# Designing a minibinder against barstar

A leucine at the very end of the target's chain sat in the middle of this binding site, surrounded by acidic side chains, aromatic rings and exposed loop backbone. The target was barstar, the barnase inhibitor, from Ruminococcus.

Target sequence: MKYFVHNNERVSTVYYEFFKGEWDWDKGDRYHNDGSIFLHDDIMYTCGLEEILKNVLPDYDDCGENLIYPEKWEEVCRLAEKKGGIVKEITDEAAIWVEDAFENCGCFTILGL

Starting 90-residue minibinder: MSEIERRLKEIIEELEEIVEELEEILEEGDVSGFEEVAEELKEAAEAFSEVRGQRGKFTPEDKKLFEEVVDLLLAAKILVHKIEARIAAR

The two are predicted to dock like this:
Amino acid sequence: MKYFVHNNERVSTVYYEFFKGEWDWDKGDRYHNDGSIFLHDDIMYTCGLEEILKNVLPDYDDCGENLIYPEKWEEVCRLAEKKGGIVKEITDEAAIWVEDAFENCGCFTILGL
Amino acid sequence: MSEIERRLKEIIEELEEIVEELEEILEEGDVSGFEEVAEELKEAAEAFSEVRGQRGKFTPEDKKLFEEVVDLLLAAKILVHKIEARIAAR
């Protein structure tokens, strides 16, 4: 992957974790999961994905848990394609992982900083 | 010292105190102060989100302090969950 890294490739804590499914501490979910993919905060900010996320998810919290269902992700991807460039490359890179999350879990969660 | 640097250092000091208080609550099992500390954590996270809005102006030192805040927020969130789990198990 060009933009996302796996858990063992992170070099700090300053990454947004894309976690398959709904985040639930009571289910045993913990940060830095090996099934997750991670996007560095510098990339999230500069590529325009954060701006799109805030537009699509009015309650988006960069320090919280942001649950994403297929209909919301479709809108994110539509805006990313319209904008083009790096943000489109990023949503394209995530597509297979997101597809798996939707098929197996019905949603995914972006865990903030 | 810049305003951004000052704000980040203040947030770090606040979070360090919060983490220490959460660690004491967890170690001693006395949850009587937990709700107040959890509210302090929420306020620190809000202050952090405001400062993050200025990240386009961050110097290399500001980015380093920013990483310290993120490390502390992660530690605090984990501690809050551990305490909440103990309360729920009562």
């Amino acid at each position: 992957m060009k933009y996302f890294v796996h858990n063992n490739e992170r070099v700090s804590t300053v990454y947004y974790e894309f976690f398959k499914g709904e985040w639930d501490w009571d289910k045993g979910d913990r940060y830095h999961n090996d099934g997750s993919i991670f996007l560095h905060d510098d990339i999230m900010y500069t590529c325009g994905l954060e701006e799109i996320l805030k537009n699509v998810l009015p309650d988006y919290d960069d320090c919280g848990e942001n649950l994403i269902y297929p209909e919301k992700w479709e809108e994110v991807c539509r805006l990313a394609e319209k904008k083009g460039g790096i943000v489109k490359e990023i949503t394209d890179e995530a597509a297979i992982w997101v597809e798996d999350a939707f098929e197996n879990c019905g949603c995914f969660t972006i865990l903030g900083l | 010292m810049s305003e951004i640097e000052r704000r980040l250092k203040e947030i770090i000091e606040e979070l360090e105190e919060i983490v220490e208080e959460l660690e004491e609550i967890l170690e001693e099992g006395d949850v009587s102060g937990f709700e107040e500390v959890a509210e302090e954590l929420k306020e620190a996270a809000e202050a952090f989100s405001e400062v993050r809005g200025q990240r386009g102006k961050f110097t290399p030192e500001d980015k380093k302090l920013f990483e310290e805040v993120v490390d502390l927020l992660l530690a605090a969130k984990i501690l809050v969950h551990k305490i909440e789990a103990r309360i729920a198990a009562r």

All structures and effects on binding were computed with a model, not measured. At the start, the binder's second helix offered Arg52 and Arg55 to the target's acidic patch, while its third helix ran past target Val14, Leu113, Tyr31 and Trp25. Each trial changed the current lead, the best binder up to that point.

Trial 1. Against the target, the variant with arginine in place of Leu74 was predicted to perform on par with the starting design. This third-helix position still touched target Tyr31, and now also reached Leu113 and hydrogen-bonded to the backbone of Thr13 and Tyr15. The cost of pulling arginine out of water may have offset those bonds, and the change was dropped.

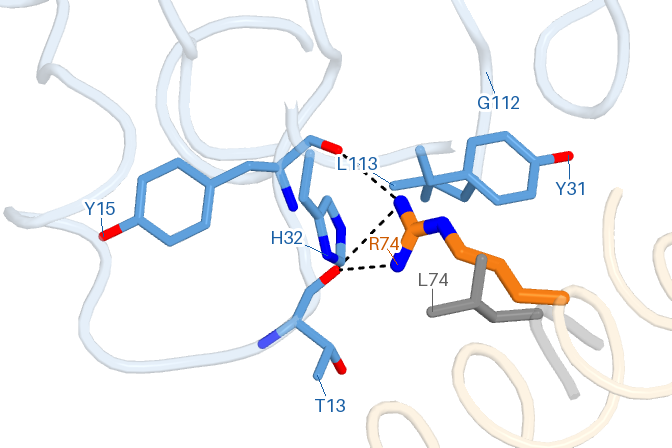
Arginine (orange) in place of binder Leu74 (gray), with target residues including Thr13, Tyr15 and Tyr31 in blue. In every panel, a dashed line is a polar contact in that particular model; the text counts only contacts that most of the models share.

Trial 2. With histidine in place of Ser49, isoleucine in place of Phe66 and glutamine in place of Leu74, predicted affinity stayed about level. On the second helix, histidine extended serine's hold on target Asp62 to Cys63 and Leu113. On the third, isoleucine kept target Val14 but lost Asp41 and Leu113, while glutamine stayed against Tyr31. Gains and losses may have cancelled, and none of the changes was kept.

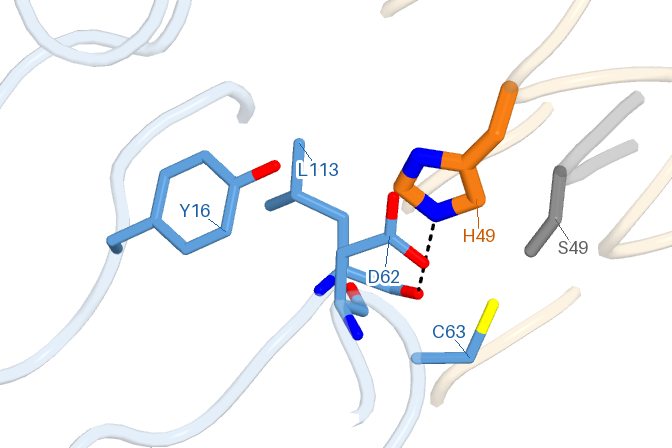
Histidine in place of binder Ser49, with target Asp62, Cys63 and Leu113.

Trial 3. According to the model, alanine in place of Lys63, with arginine in place of both Leu73 and Leu74, likely enhanced binding. Binder Leu73 had only grazed the target, whereas Arg73 lay against target Cys63 and hydrogen-bonded to its backbone and that of Leu113. Binder Arg74 bonded to the target backbone at Thr13, Tyr15 and Gly112, and alanine gave up a faint contact with Asp42. Arginine suits exposed carbonyl oxygens, though no single change could be credited. This variant became the current lead.

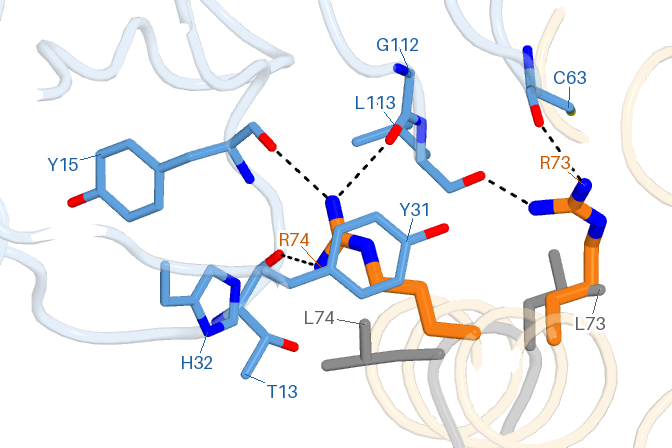
Arginines in place of binder Leu73 and Leu74, with target Thr13, Tyr15, Cys63 and Leu113.

Trial 4. With aspartate in place of Ala47 and arginine in place of both Glu67 and Ile78, predicted binding went down sharply. Binder position 67 lost its hydrogen bonds to target Thr13, and position 47 stayed out of contact. Binder Ile78 had rested on target Trp25 and Tyr31, but its replacement sat near the target's positive Arg30. Lost packing and repulsion plausibly both hurt.

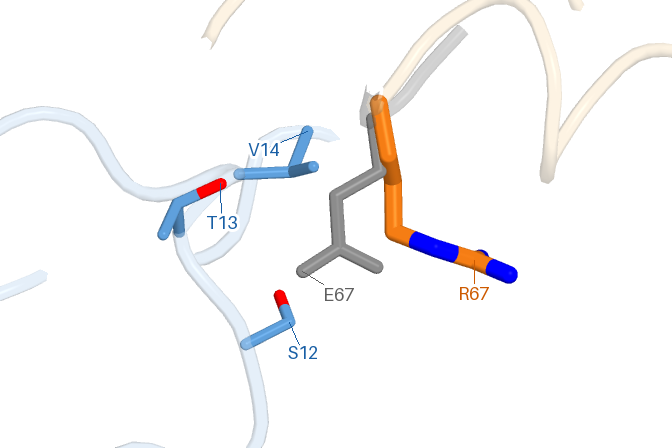
Arginine in place of binder Glu67, with target Ser12, Thr13 and Val14.

Trial 5. With isoleucine in place of Arg74, modelled recognition of the target was about equal to that of the current lead. Isoleucine gave up the backbone hydrogen bonds and simply leaned on target Thr13 and Tyr31. Nonpolar packing apparently served as well here, and the arginine stayed.

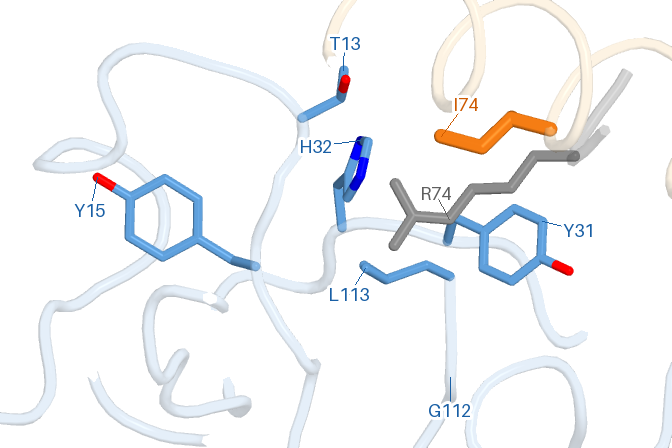
Isoleucine in place of binder Arg74, with target Thr13, Tyr15 and Tyr31.

Trial 6. The variant with glycine in place of Asp71, leucine in place of Arg73 and asparagine in place of Arg74 was predicted to perform worse than the current lead. These third-helix positions lost their hydrogen bonds to target Thr13, Tyr15, Cys63, Gly112 and Leu113, leaving little beyond asparagine against Tyr31. The shorter residues probably could not bridge the gap.

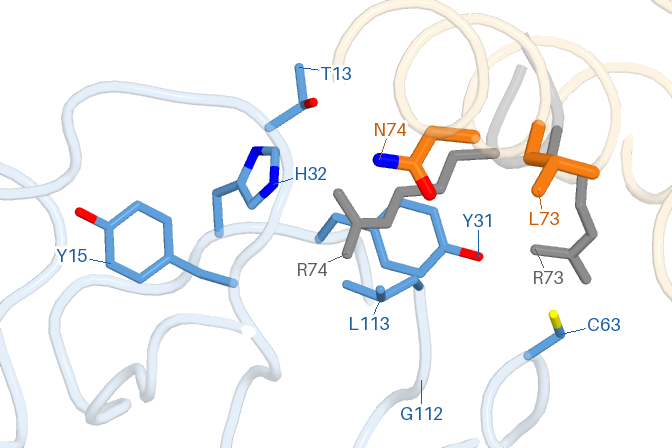
Leucine in place of binder Arg73 and asparagine in place of Arg74, with target Tyr31, Cys63 and Leu113.

Trial 7. Against the target, tyrosine in place of Arg73 performed worse than the current lead in the model. The ring still met target Cys63, but the backbone hydrogen bonds to Cys63 and Leu113 vanished. As a lone change, it suggested that this spot preferred a flexible, positive hydrogen-bond donor to aromatic bulk.

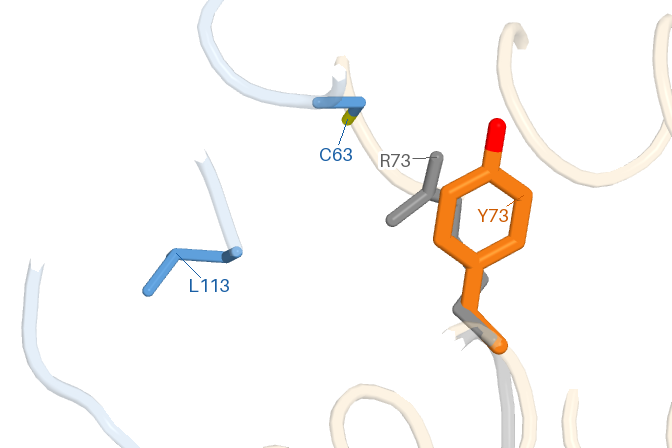
Tyrosine in place of binder Arg73, with target Cys63 and Leu113.

Trial 8. For glutamine in place of Glu67, computed affinity stayed roughly level. The similarly sized amide still covered target Ser12 and Val14 but no longer hydrogen-bonded to Thr13. Neither those bonds nor the negative charge seemed essential, and the current lead stood.

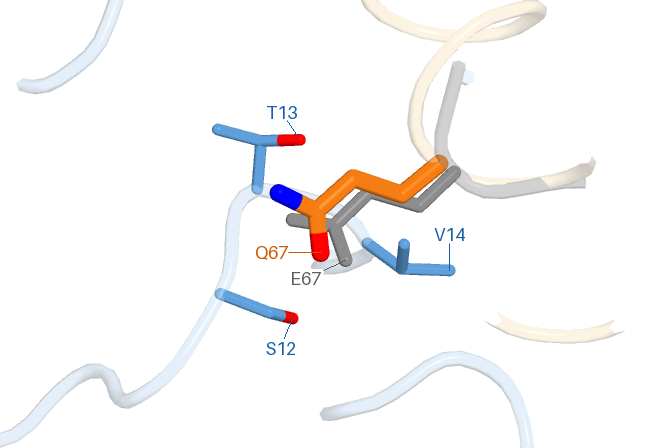
Glutamine in place of binder Glu67, with target Ser12, Thr13 and Val14.

Trial 9. From what the model said, tyrosine in place of Phe66, lysine in place of Arg73 and glutamate in place of Arg74 likely diminished binding. Tyrosine gained a hydrogen bond to target Asp41 but left Leu113, and lysine held the Leu113 backbone but lost Cys63. Glutamate traded arginine's backbone bonds for one to target His32. Added negative charge may have suited this acidic target poorly.

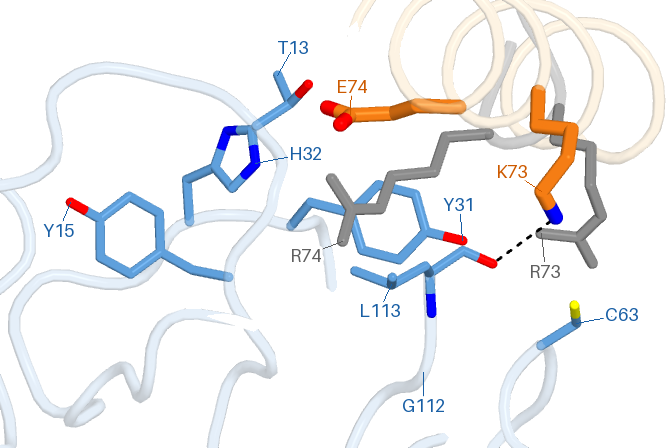
Lysine in place of binder Arg73 and glutamate in place of Arg74, with target His32, Cys63 and Leu113.

Trial 10. With aspartate in place of Arg52, proline in place of Gly56 and methionine in place of Glu67, predicted binding fell steeply. The model could not place this binder reliably, so its new contacts were unknown. Binder Arg52 had formed salt bridges with target Asp41, Glu50 and Asp62 and a hydrogen bond with Tyr16. Aspartate would probably be repelled there, and proline may also have disturbed the second helix.

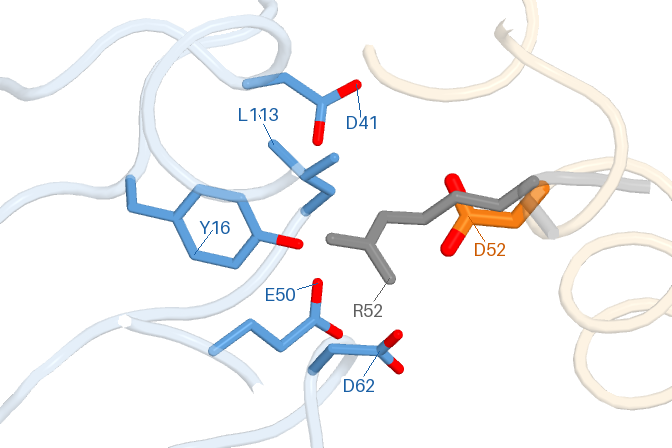
Aspartate in place of binder Arg52, with target Tyr16, Asp41, Glu50 and Asp62.

Trial 11. With threonine in place of Arg55, glycine in place of Phe66 and leucine in place of Asp71, predicted recognition was far poorer than in the current lead. Threonine lost the salt bridges to target Asp41 and Glu50, glycine removed the ring that had covered Val14 and Leu113, and leucine touched Thr13 without bonding to it. Losing charge pairing and hydrophobic packing together probably explained the drop.

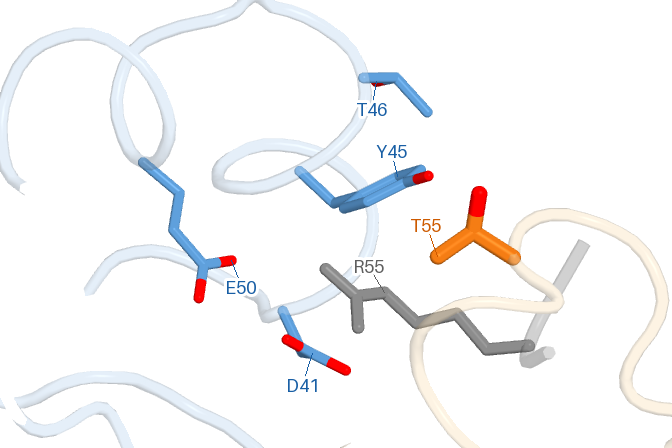
Threonine in place of binder Arg55, with target Asp41, Tyr45 and Glu50.

Trial 12. The variant with glycine in place of Asp71 was predicted to perform on par with the current lead. Aspartate's hydrogen bond to target Thr13 disappeared, while binder Val70 settled against target Thr13 and Val14. That bond looked dispensable or easily compensated, though the change was not kept.

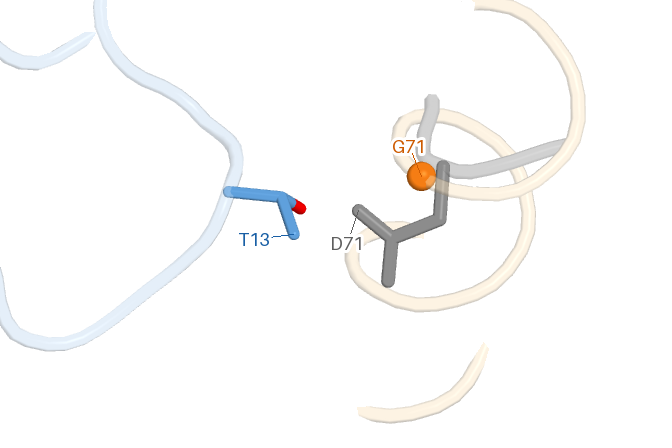
Glycine in place of binder Asp71, with target Thr13.

Trial 13. Against the target, lysine in place of Ala45 performed better than the current lead in the model. Alanine had made no lasting contact from the second helix, whereas lysine formed a salt bridge with target Asp61 and lay against Cys63. Its length and charge apparently brought another acidic residue within reach. This variant became the current lead.

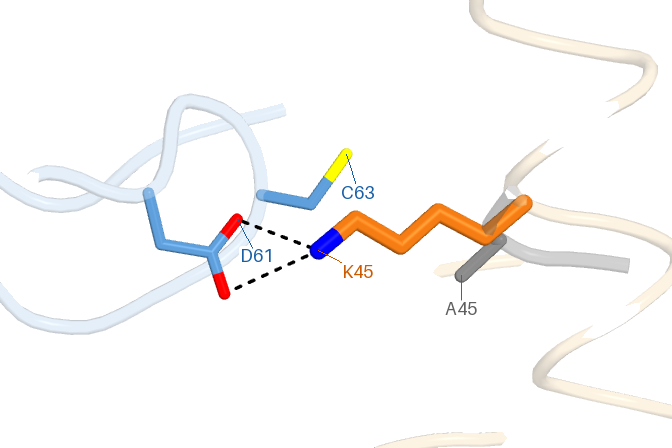
Lysine in place of binder Ala45, with target Asp61 and Cys63.

Trial 14. For asparagine in place of Asp71, predicted affinity held about steady. Asparagine touched and hydrogen-bonded to target Thr13 just as aspartate had, suggesting that this contact needed no charge. The aspartate stayed.

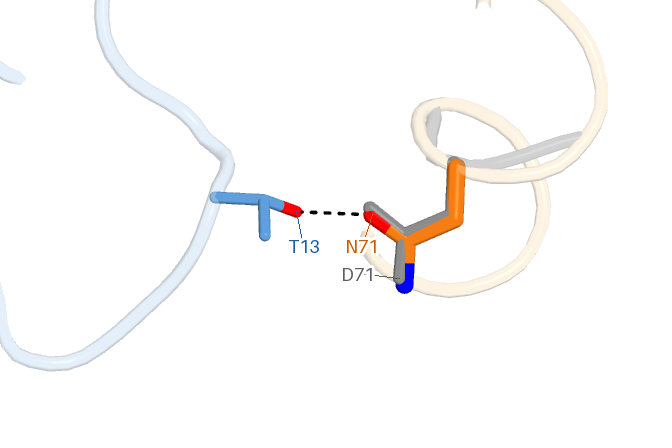
Asparagine in place of binder Asp71, with target Thr13.

Trial 15. By the model's account, serine in place of Gly53, aspartate in place of Arg74 and glycine in place of Lys77 likely diminished binding greatly. No trustworthy arrangement of the complex emerged, so only the old contacts offered clues. Binder Lys77 had touched target Trp25, bonded to the Cys63 backbone and paired with Glu65. Glycine could do none of this, and aspartate probably fitted poorly among the backbone oxygens near binder position 74.

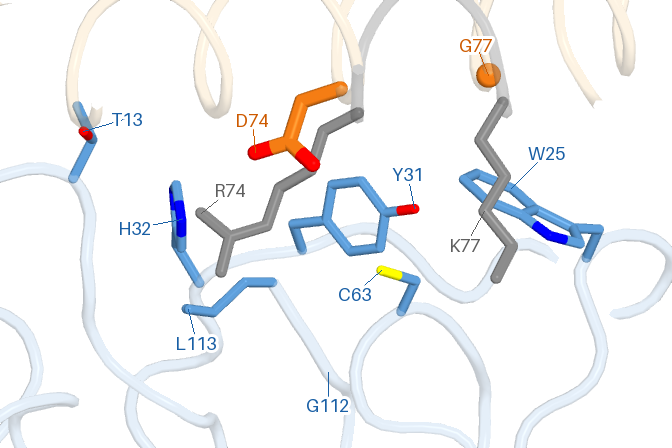
Aspartate in place of binder Arg74 and glycine in place of Lys77, with target Trp25, Tyr31 and Cys63.

Trial 16. With aspartate in place of Val31, leucine in place of Arg73 and lysine in place of Arg74, computed binding went down. Binder position 31, in a loop, stayed clear of the target. Leucine lost contact with target Cys63, and lysine kept a backbone bond only to Thr13. Binder Lys45 also lost its salt bridge to target Asp61, so several losses may have added up.

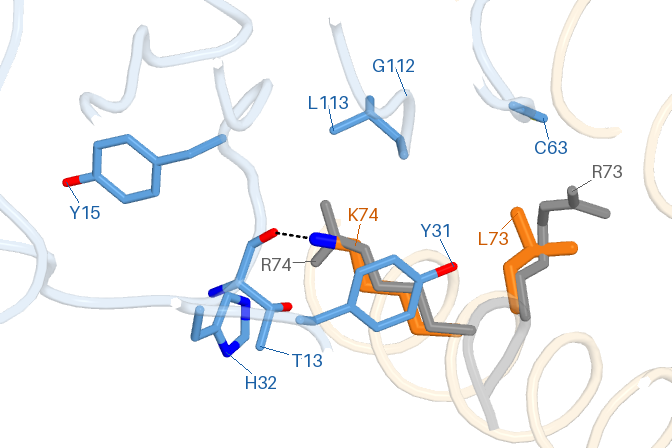
Leucine in place of binder Arg73 and lysine in place of Arg74, with target Thr13, Cys63 and Leu113.

The best design overall came from trial 13. It carried lysine in place of Ala45, alanine in place of Lys63, and arginine in place of both Leu73 and Leu74. It was predicted to bind far better than the starting design, with a confidently modelled interface.

Final sequence: MSEIERRLKEIIEELEEIVEELEEILEEGDVSGFEEVAEELKEAKEAFSEVRGQRGKFTPEDAKLFEEVVDLRRAAKILVHKIEARIAAR

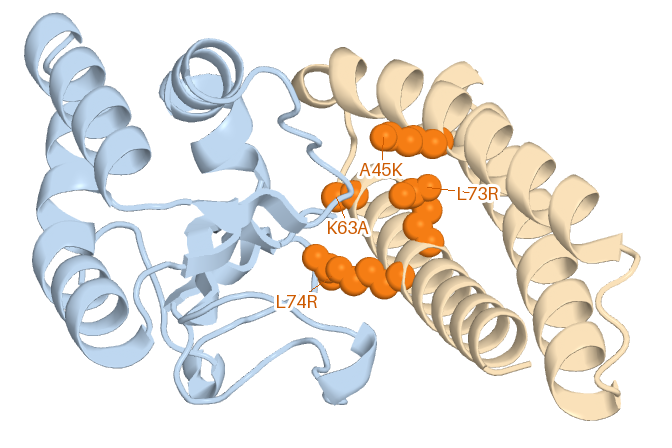
The final complex, with the target in pale blue, the binder in pale orange and the changed side chains as orange spheres.

The predictions favored long, positive side chains facing this target's acids: binder Lys45 at target Asp61, Arg52 among Asp41, Glu50 and Asp62, Arg55 at Asp41 and Asp42, and Lys77 at Glu65. Of these, only Lys45 was tested alone. They also favored arginine at binder position 73, beside target Cys63, since every variant that replaced it fared worse. Binder Phe48, Phe66 and Val70 supplied nonpolar packing around target Leu113, while binder Ile78 and His81 met target Trp25.

Other binder positions were more forgiving in the model: 74 accepted leucine, arginine or isoleucine, 67 accepted glutamine, and 71 accepted glycine or asparagine. Extra hydrogen bonds alone therefore did not ensure a predicted gain. On the evidence of combined changes, the predictions argued against acidic residues at binder positions 52 and 74, against shrinking binder Arg55, Phe66 or Lys77, and against positive charge at binder position 78, next to the target's Arg30.